# Fitting a minibinder to a helix and a hydrophobic tail

How does a small protein cover a greasy surface when part of it is helix and part is loop? This site on the nucleoid-associated protein BN692_01168, from Sutterellaceae, poses that problem. Its N-terminal helix mixes nonpolar side chains with glutamine and lysine, while its C-terminal tail offers proline, methionine and phenylalanine.

Target sequence: MRGNMGALLKQAARVQENIKRLQHELEHLEVTGSASGNLVQVTMTCKHALKSVKVDPSLLQEDVDMVEDLIFMATKDCLDQIEKITKEKMAAATAGMPLPPGMSF

Starting binder, 89 residues: SKEKYKEFKKKAEKFGKAMARLIEKHDGDPELKVEVKPDGDNVKLTVYVKNKKTGKKDKVEESLSADKFDAEVKLKFLVKVLKLVIKLN

The two are predicted to dock like this:
Amino acid sequence: MRGNMGALLKQAARVQENIKRLQHELEHLEVTGSASGNLVQVTMTCKHALKSVKVDPSLLQEDVDMVEDLIFMATKDCLDQIEKITKEKMAAATAGMPLPPGMSF
Amino acid sequence: SKEKYKEFKKKAEKFGKAMARLIEKHDGDPELKVEVKPDGDNVKLTVYVKNKKTGKKDKVEESLSADKFDAEVKLKFLVKVLKLVIKLN
Repeated sequence: MRGNMGALLKQAARVQENIKRLQHELEHLEVTGSASGNLVQVTMTCKHALKSVKVDPSLLQEDVDMVEDLIFMATKDCLDQIEKITKEKMAAATAGMPLPPGMSF
Repeated sequence: SKEKYKEFKKKAEKFGKAMARLIEKHDGDPELKVEVKPDGDNVKLTVYVKNKKTGKKDKVEESLSADKFDAEVKLKFLVKVLKLVIKLN
């Protein structure tokens, strides 16, 4: 019956459009990760376009190893936030079509 | 690597089979068969569609790369298969 398959097609097309809108949103959505309060801040888009790295001048008096560790931590914090945001938004975008396990995004 | 390629091939096959089951669950008339073959560094995913009632047959195929096998590509392929299933009724 064409009605059942037509409804499935409409549902798939709706989710496809939702994902296209999400991809454009993620290109512009900025996330800031930080370490040691705000002594180091890293900002990226959710598509991993690096926007800024800010280091508090007080860190110029510290060993280079400490500065490197804080930059690493701020970067990891930023990446962890991006992963969480992307997963939550993708789940929302695909919620209108529950998919079998082999089709998961 | 050779192991990453084999894992991707299995992932593409699992996707094709899951899609076939989804479609066949919604309608008993189409019969879908999934084939995954090497295509250089890519895989070629082919879905053969037969309408059991009319005997009409056709296929949808796409060359897939591991780095582009995301939700958008998966849904685009599903839409192509659904359009073919409807066409063969």

Binder helix 1 meets the target's tail and the beginning of its N-terminal helix. Binder helix 2 runs along that helix and also reaches target F105. All structures and outcomes here are computed, with no experiment behind them.

Each design is compared with the best so far, called the working design. Residues belong to the binder unless marked as the target's.

## The two binder helices

Q: What follows from E to L at position 72, early in helix 2?

A: Predicted binding is about the same, so the replacement is dropped. E72 only grazes target K20, whereas leucine lies against target Q16, I19, K20 and Q23. Meanwhile M19 loses target M103, which may offset the gain.

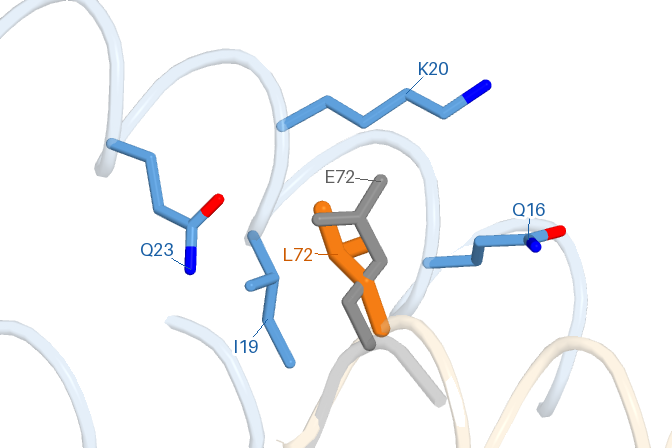
E to L at position 72, with the old side chain gray, the new one orange, and target Q16, I19, K20 and Q23 blue. The close-ups each come from a single predicted structure, whose polar contacts are dashed; the text follows the consensus of the predictions, so the two can differ.

Q: What about A to L at position 18, I to K at position 23 and V to N at position 79, spanning both helices?

A: Computed binding goes down sharply. Originally A18 touches target G102 and M103, I23 touches target M5, and V79 touches target L9 and A12. The variant has no reliable bound structure. Crowding or polar groups on nonpolar patches could be responsible, but the three effects cannot be separated.

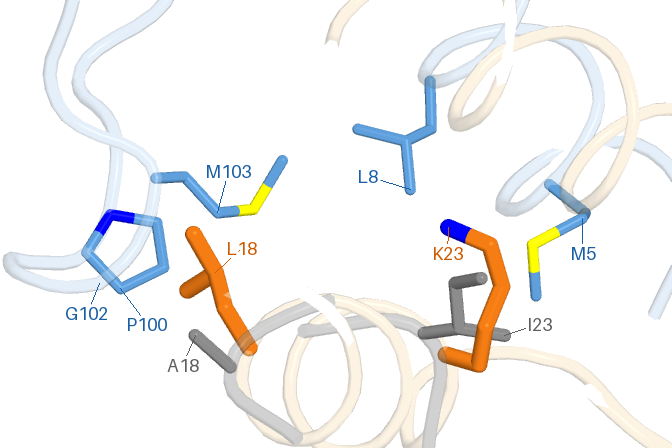
A to L at position 18 and I to K at position 23, overlaid on the earlier pose near target M5, G102 and M103.

Q: Does I to L at position 86, late in helix 2, matter?

A: Predicted affinity hardly moves, and I86 stays. Both isomers cover target M5 and L9, suggesting that nonpolar character counts for more here than branching.

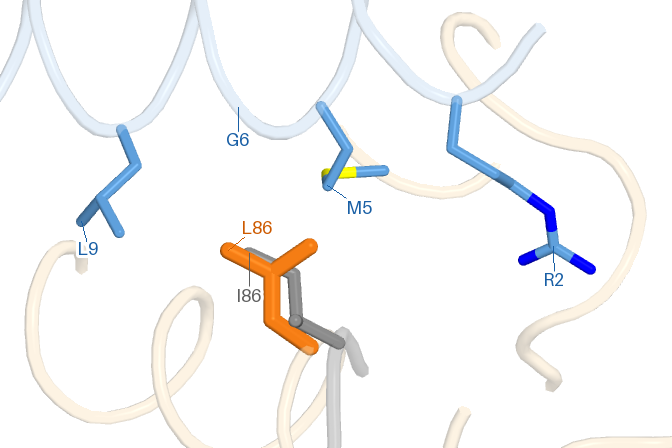
I to L at position 86, beside target R2, M5, G6 and L9.

Q: How does N to D at position 89, the binder's C-terminus, fare?

A: It is level by the score and is not kept. Asparagine just brushes target R2, and aspartate finds no lasting partner despite its negative charge.

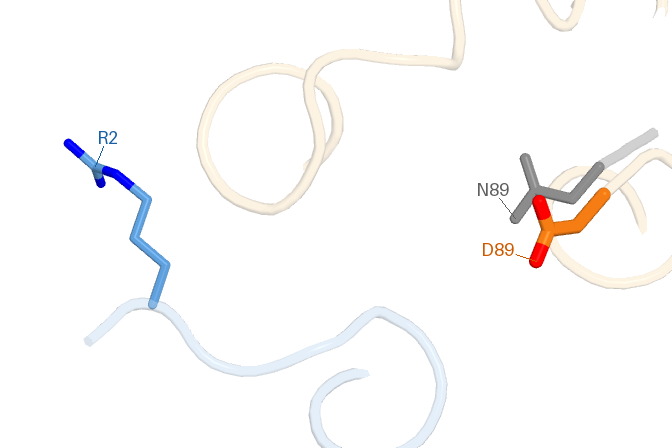
N to D at position 89, with target R2.

Q: What does L to Q at position 78, midway along helix 2, do?

A: Predicted binding is far weaker. Leucine rests on target A12, while the glutamine variant cannot be placed with confidence. A likely reason is that an alanine methyl offers an amide nothing in return for the water it sheds.

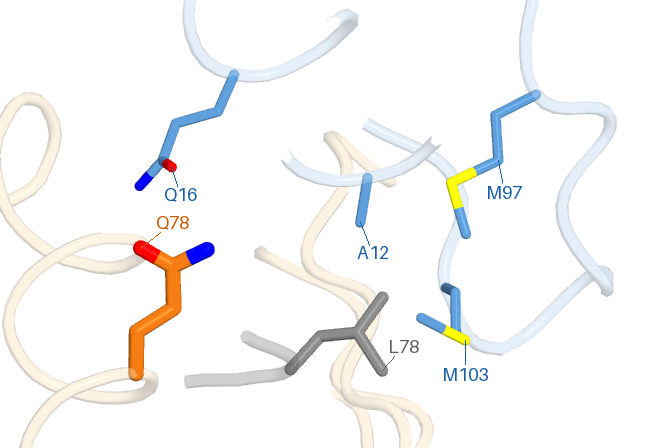
L to Q at position 78, overlaid on the earlier pose with target A12, Q16, M97 and M103.

## Helix 1, the adjoining loop and their neighbors

Q: What happens with I to E at position 23, in helix 1?

A: Predicted affinity decreases. Isoleucine sits against target M5, but glutamate holds no steady contact. H26 shifts from target L8 to target M1 and M5, which apparently does not make up for putting a charge beside methionine.

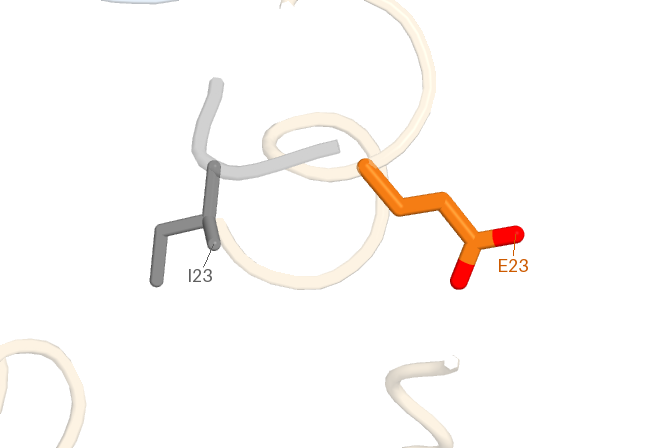
I to E at position 23, with the old binder overlaid on the new pose.

Q: And M to P at position 19, a turn earlier?

A: The design is predicted to bind much more weakly. Methionine touches target M103, and with proline no dependable complex emerges. Proline lacks the backbone hydrogen that a helix needs, so it probably disturbs helix 1 itself.

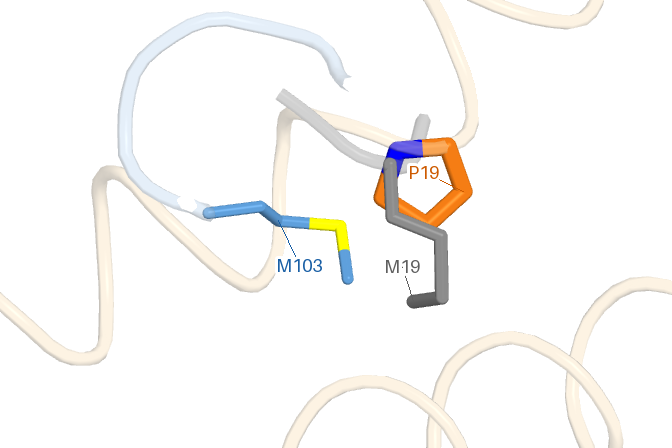
M to P at position 19, near target M103.

Q: What comes of D to Y at position 27, in the loop, with A to W at position 71 and L to M at position 78?

A: Computed binding goes down steeply. In the working design, D27 meets target M1 and M5, A71 meets target F105, and L78 meets target A12. The variant's placement is uncertain. Its large new rings may be hard to accommodate, though no single replacement can be blamed.

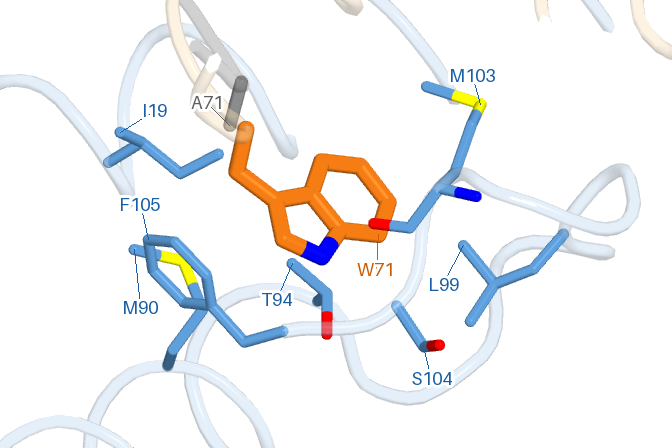
A to W at position 71, among target I19, M90, T94, L99 and F105.

Q: What about D to M at position 27 alone?

A: This design is far inferior by the score. Aspartate hydrogen-bonds to the backbone of target M1 and leans on target M5, while methionine yields no trustworthy pose. That bond also disappears in the harmless replacements at 86 and 89, so its loss is not a sufficient explanation.

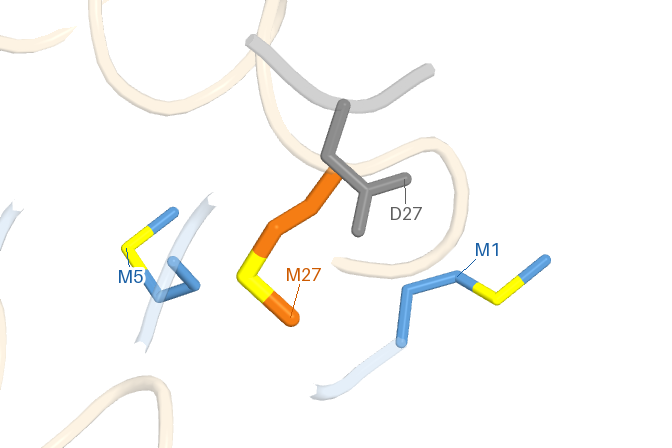
D to M at position 27, beside target M1 and M5.

## Along the target's N-terminal helix

Q: How do A to Y at position 71, L to Q at position 75 and N to W at position 89 fare together?

A: Predicted binding is weaker. Y71 keeps target F105 and adds target T94 and L99, and W89 reaches target M1. L75, in helix 2, covers target A12, V15, Q16, I19 and F105; glutamine gives up the phenylalanine and hydrogen-bonds to the alanine's backbone. Burying an amide may cost more than the additions repay, but this design does not isolate that effect.

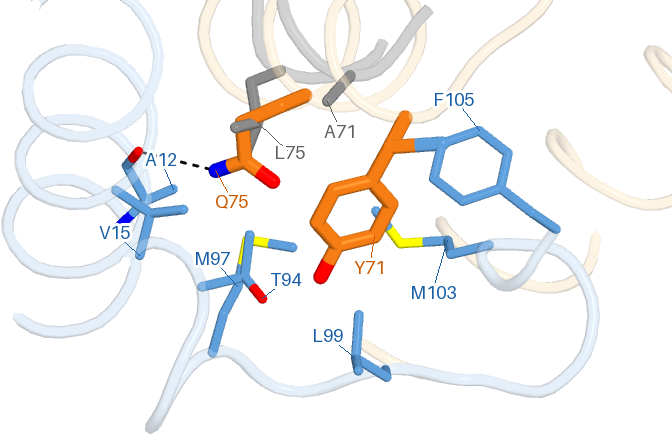
L to Q at position 75 and A to Y at position 71, with target A12, V15, T94, L99 and F105.

Q: Does I to V at position 23 make a difference?

A: Computed binding holds steady, and the starting sequence remains the working design. Valine is a carbon smaller but still reaches target M5, preserving the nonpolar contact that glutamate loses.

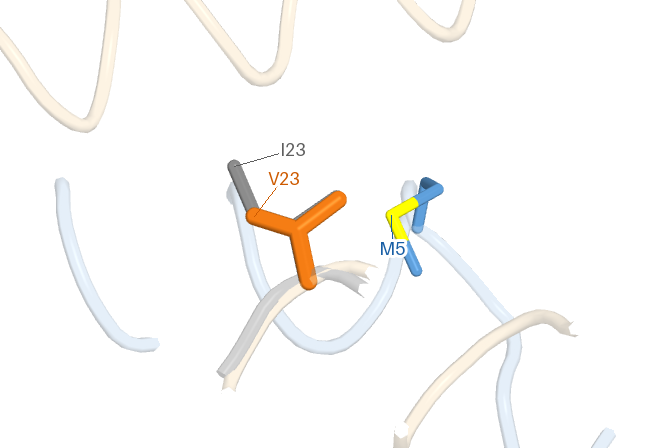
I to V at position 23, next to target M5.

Q: What follows from L to A at position 75, L to I at position 82 and N to D at position 89?

A: Predicted affinity increases, and all three enter the working design. A75 retains only target Q16 and F105, while nearby L78 gains target F105 and V79 trades target L9 for target Q16. Further along helix 2, I82 covers target M5, L8 and L9 as leucine does, and D89 merely skims target M1.

A smaller residue at 75 may let the helix settle differently. The replacement at 89 is neutral alone, but the one at 82 could share the credit.

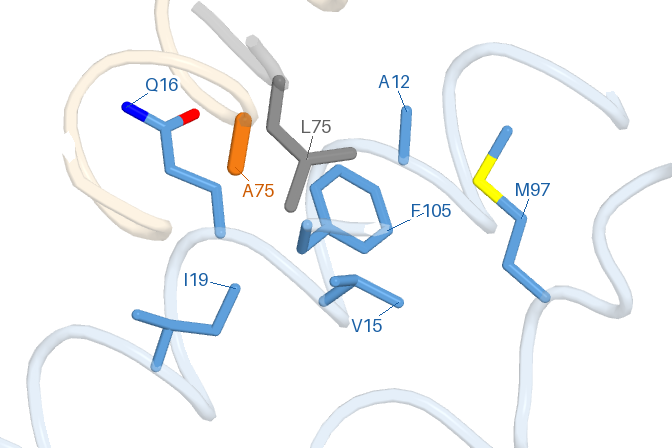
L to A at position 75, facing target A12, V15, Q16, I19, M97 and F105.

Q: On this background, what does E to L at position 72 do?

A: The design is predicted to bind more tightly and becomes the working design. Glutamate scarcely reaches target I19, K20 and Q23, whereas leucine nestles against them, presumably using the carbon stems of the polar side chains. K76 gains target Q16, and K14 regains target G102. The same replacement is neutral in the starting binder, so its value depends on the surrounding sequence.

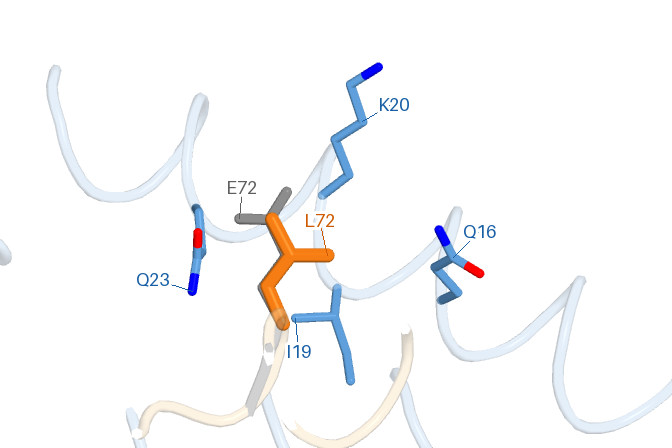
E to L at position 72, alongside target Q16, I19, K20 and Q23.

## Around the target's tail and the edges of the site

Q: What is the effect of A to G at position 71, at the start of helix 2?

A: Predicted affinity is essentially unchanged, and alanine stays. Its methyl now touches target I19, M90 and F105, while glycine keeps only faint contact with target I19 and F105. A new hydrogen bond from D27 to target N4 may compensate.

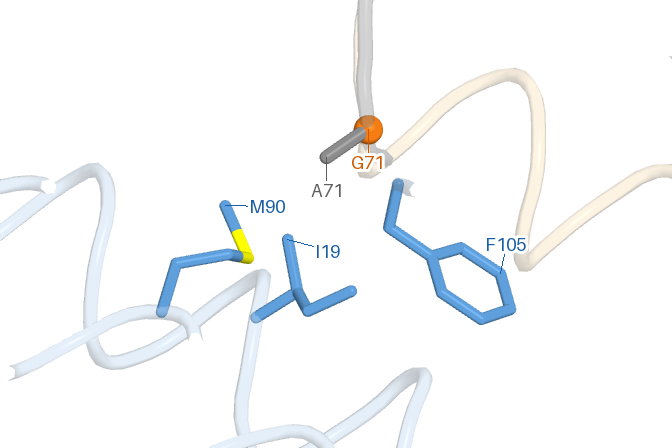
A to G at position 71, with target I19, M90 and F105.

Q: How about K to E at position 74, V to I at position 79 and K to I at position 83, all in helix 2?

A: Computed binding goes down. E74 stays on target F105 but lacks lysine's hydrogen bond to the backbone of target S104. I79 adds target L9, which residue 83 touches either way, and L78 loses target A12. Charge reversal near the tail or extra bulk between the helices could each contribute.

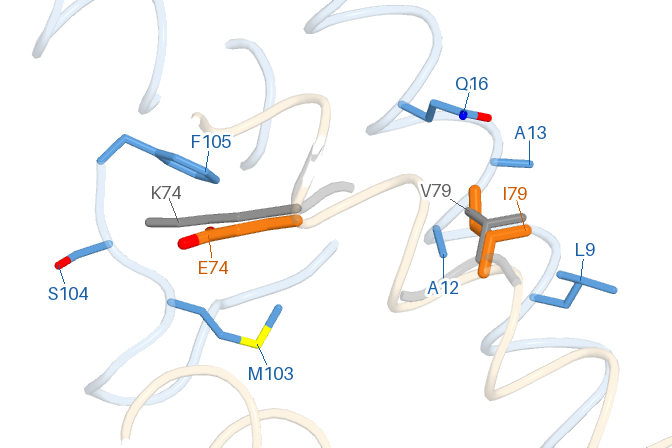
V to I at position 79 and K to E at position 74, with target L9, A12, Q16, S104 and F105.

Q: What does I to S at position 23 bring?

A: The design is inferior by the score. Small, polar serine fails to hold isoleucine's contact with target M5, and neighboring L22 and H26 lose target M103 and L8, respectively. Taken with glutamate and valine, this suggests that the position needs a nonpolar side chain.

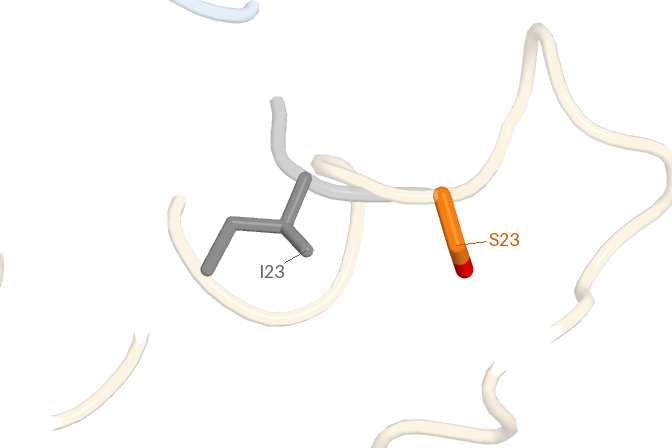
I to S at position 23, with the old binder superimposed on the new pose.

Q: What if A to G at position 71 joins K to E at position 74 and V to I at position 79?

A: Predicted affinity decreases greatly. G71 has little hold on target I19 and F105, yet E74 hydrogen-bonds to target S104 and F105, and I79 adds target L9 and A13. Elsewhere, K76 loses target Q16 and I86 loses target L9. These mixed changes do not explain so large a drop, although both designs pairing E74 with I79 fall behind.

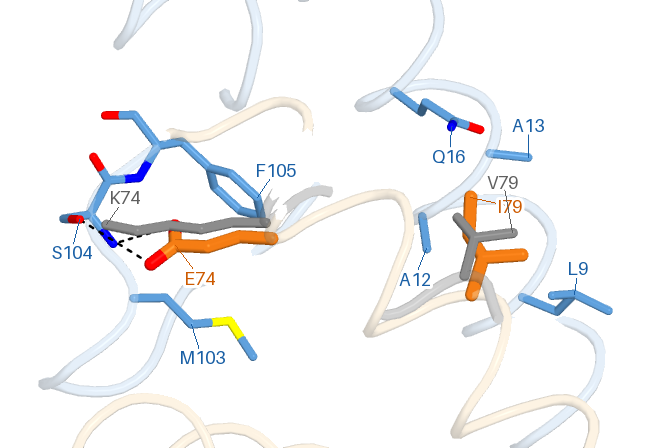
V to I at position 79 and K to E at position 74, near target L9, A13, Q16, S104 and F105.

Q: Does F to Y at position 69, in the loop before helix 2, change anything?

A: Predicted binding stays much the same, and F69 is retained. Neither ring engages the target steadily, so the added hydroxyl seems to have little to act on.

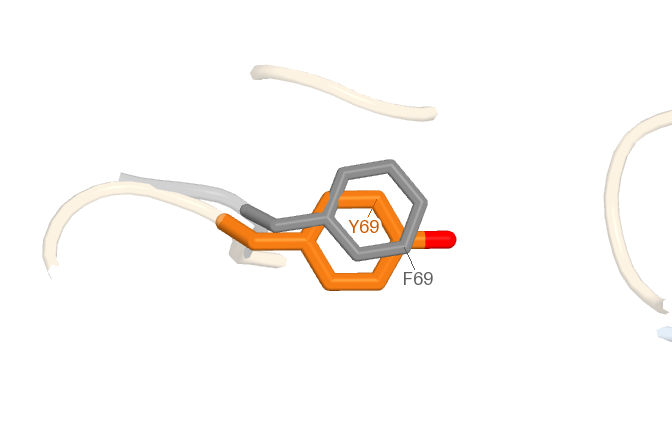
F to Y at position 69 of the binder.

Q: What results from R to I at position 21, D to E at position 70 and A to L at position 75?

A: Predicted binding is much weaker. R21 in helix 1 and D70 in the loop lightly touch target P101 and Q23, respectively, and their replacements find no stable partner. L75 gains target V15 but loses target F105, while L78 comes off target A12. This fits a preference for a small residue at 75, though the other replacements may also matter.

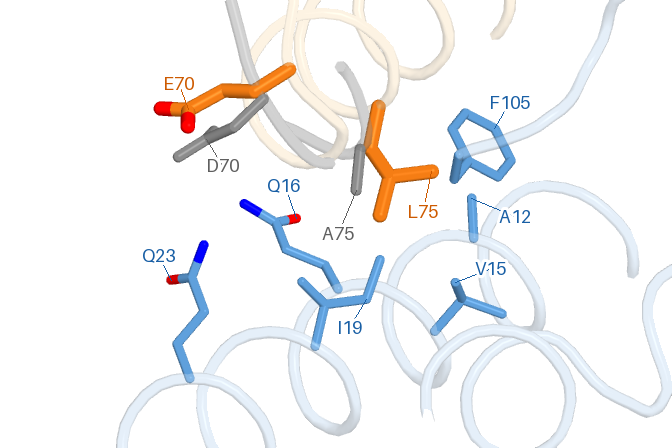
A to L at position 75 and D to E at position 70, with target A12, V15, Q16, I19, Q23 and F105.

## The whole interface

The best design carries E to L at position 72, L to A at position 75, L to I at position 82 and N to D at position 89. Its predicted binding is far stronger than the starting binder's, and its interface is modelled with confidence.

Final sequence: SKEKYKEFKKKAEKFGKAMARLIEKHDGDPELKVEVKPDGDNVKLTVYVKNKKTGKKDKVEESLSADKFDALVKAKFLVKVIKLVIKLD

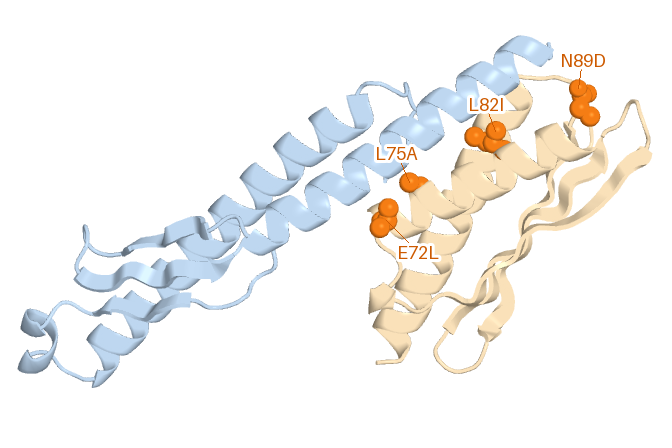
The final complex, with the target pale blue, the binder pale orange and side chains that differ from the start as orange spheres.

The predictions favor a largely nonpolar face on helix 2, built from small and medium side chains. L72 covers target I19, K20 and Q23, and pays off in the background containing A75 and I82. L78 and V79 sit over target A12, while I82, V85 and I86 gather around target M5. A71, K74, A75 and L78 meet target F105, with the lysine also hydrogen-bonding to the tail's backbone.

On helix 1, the favored design places F15, A18 and L22 against target M103. Position 23 does well with isoleucine or valine facing target M5, and the following loop with aspartate at 27.

The predictions argue against polar residues at 23 or 78, proline at 19 and methionine at 27. Less certainly, because they appear only in combinations, they also disfavor large rings at 71 and the pairing of E74 with I79. Across this site, computed binding appears to depend more on how well neighboring side chains fit together than on how much of the target each one touches.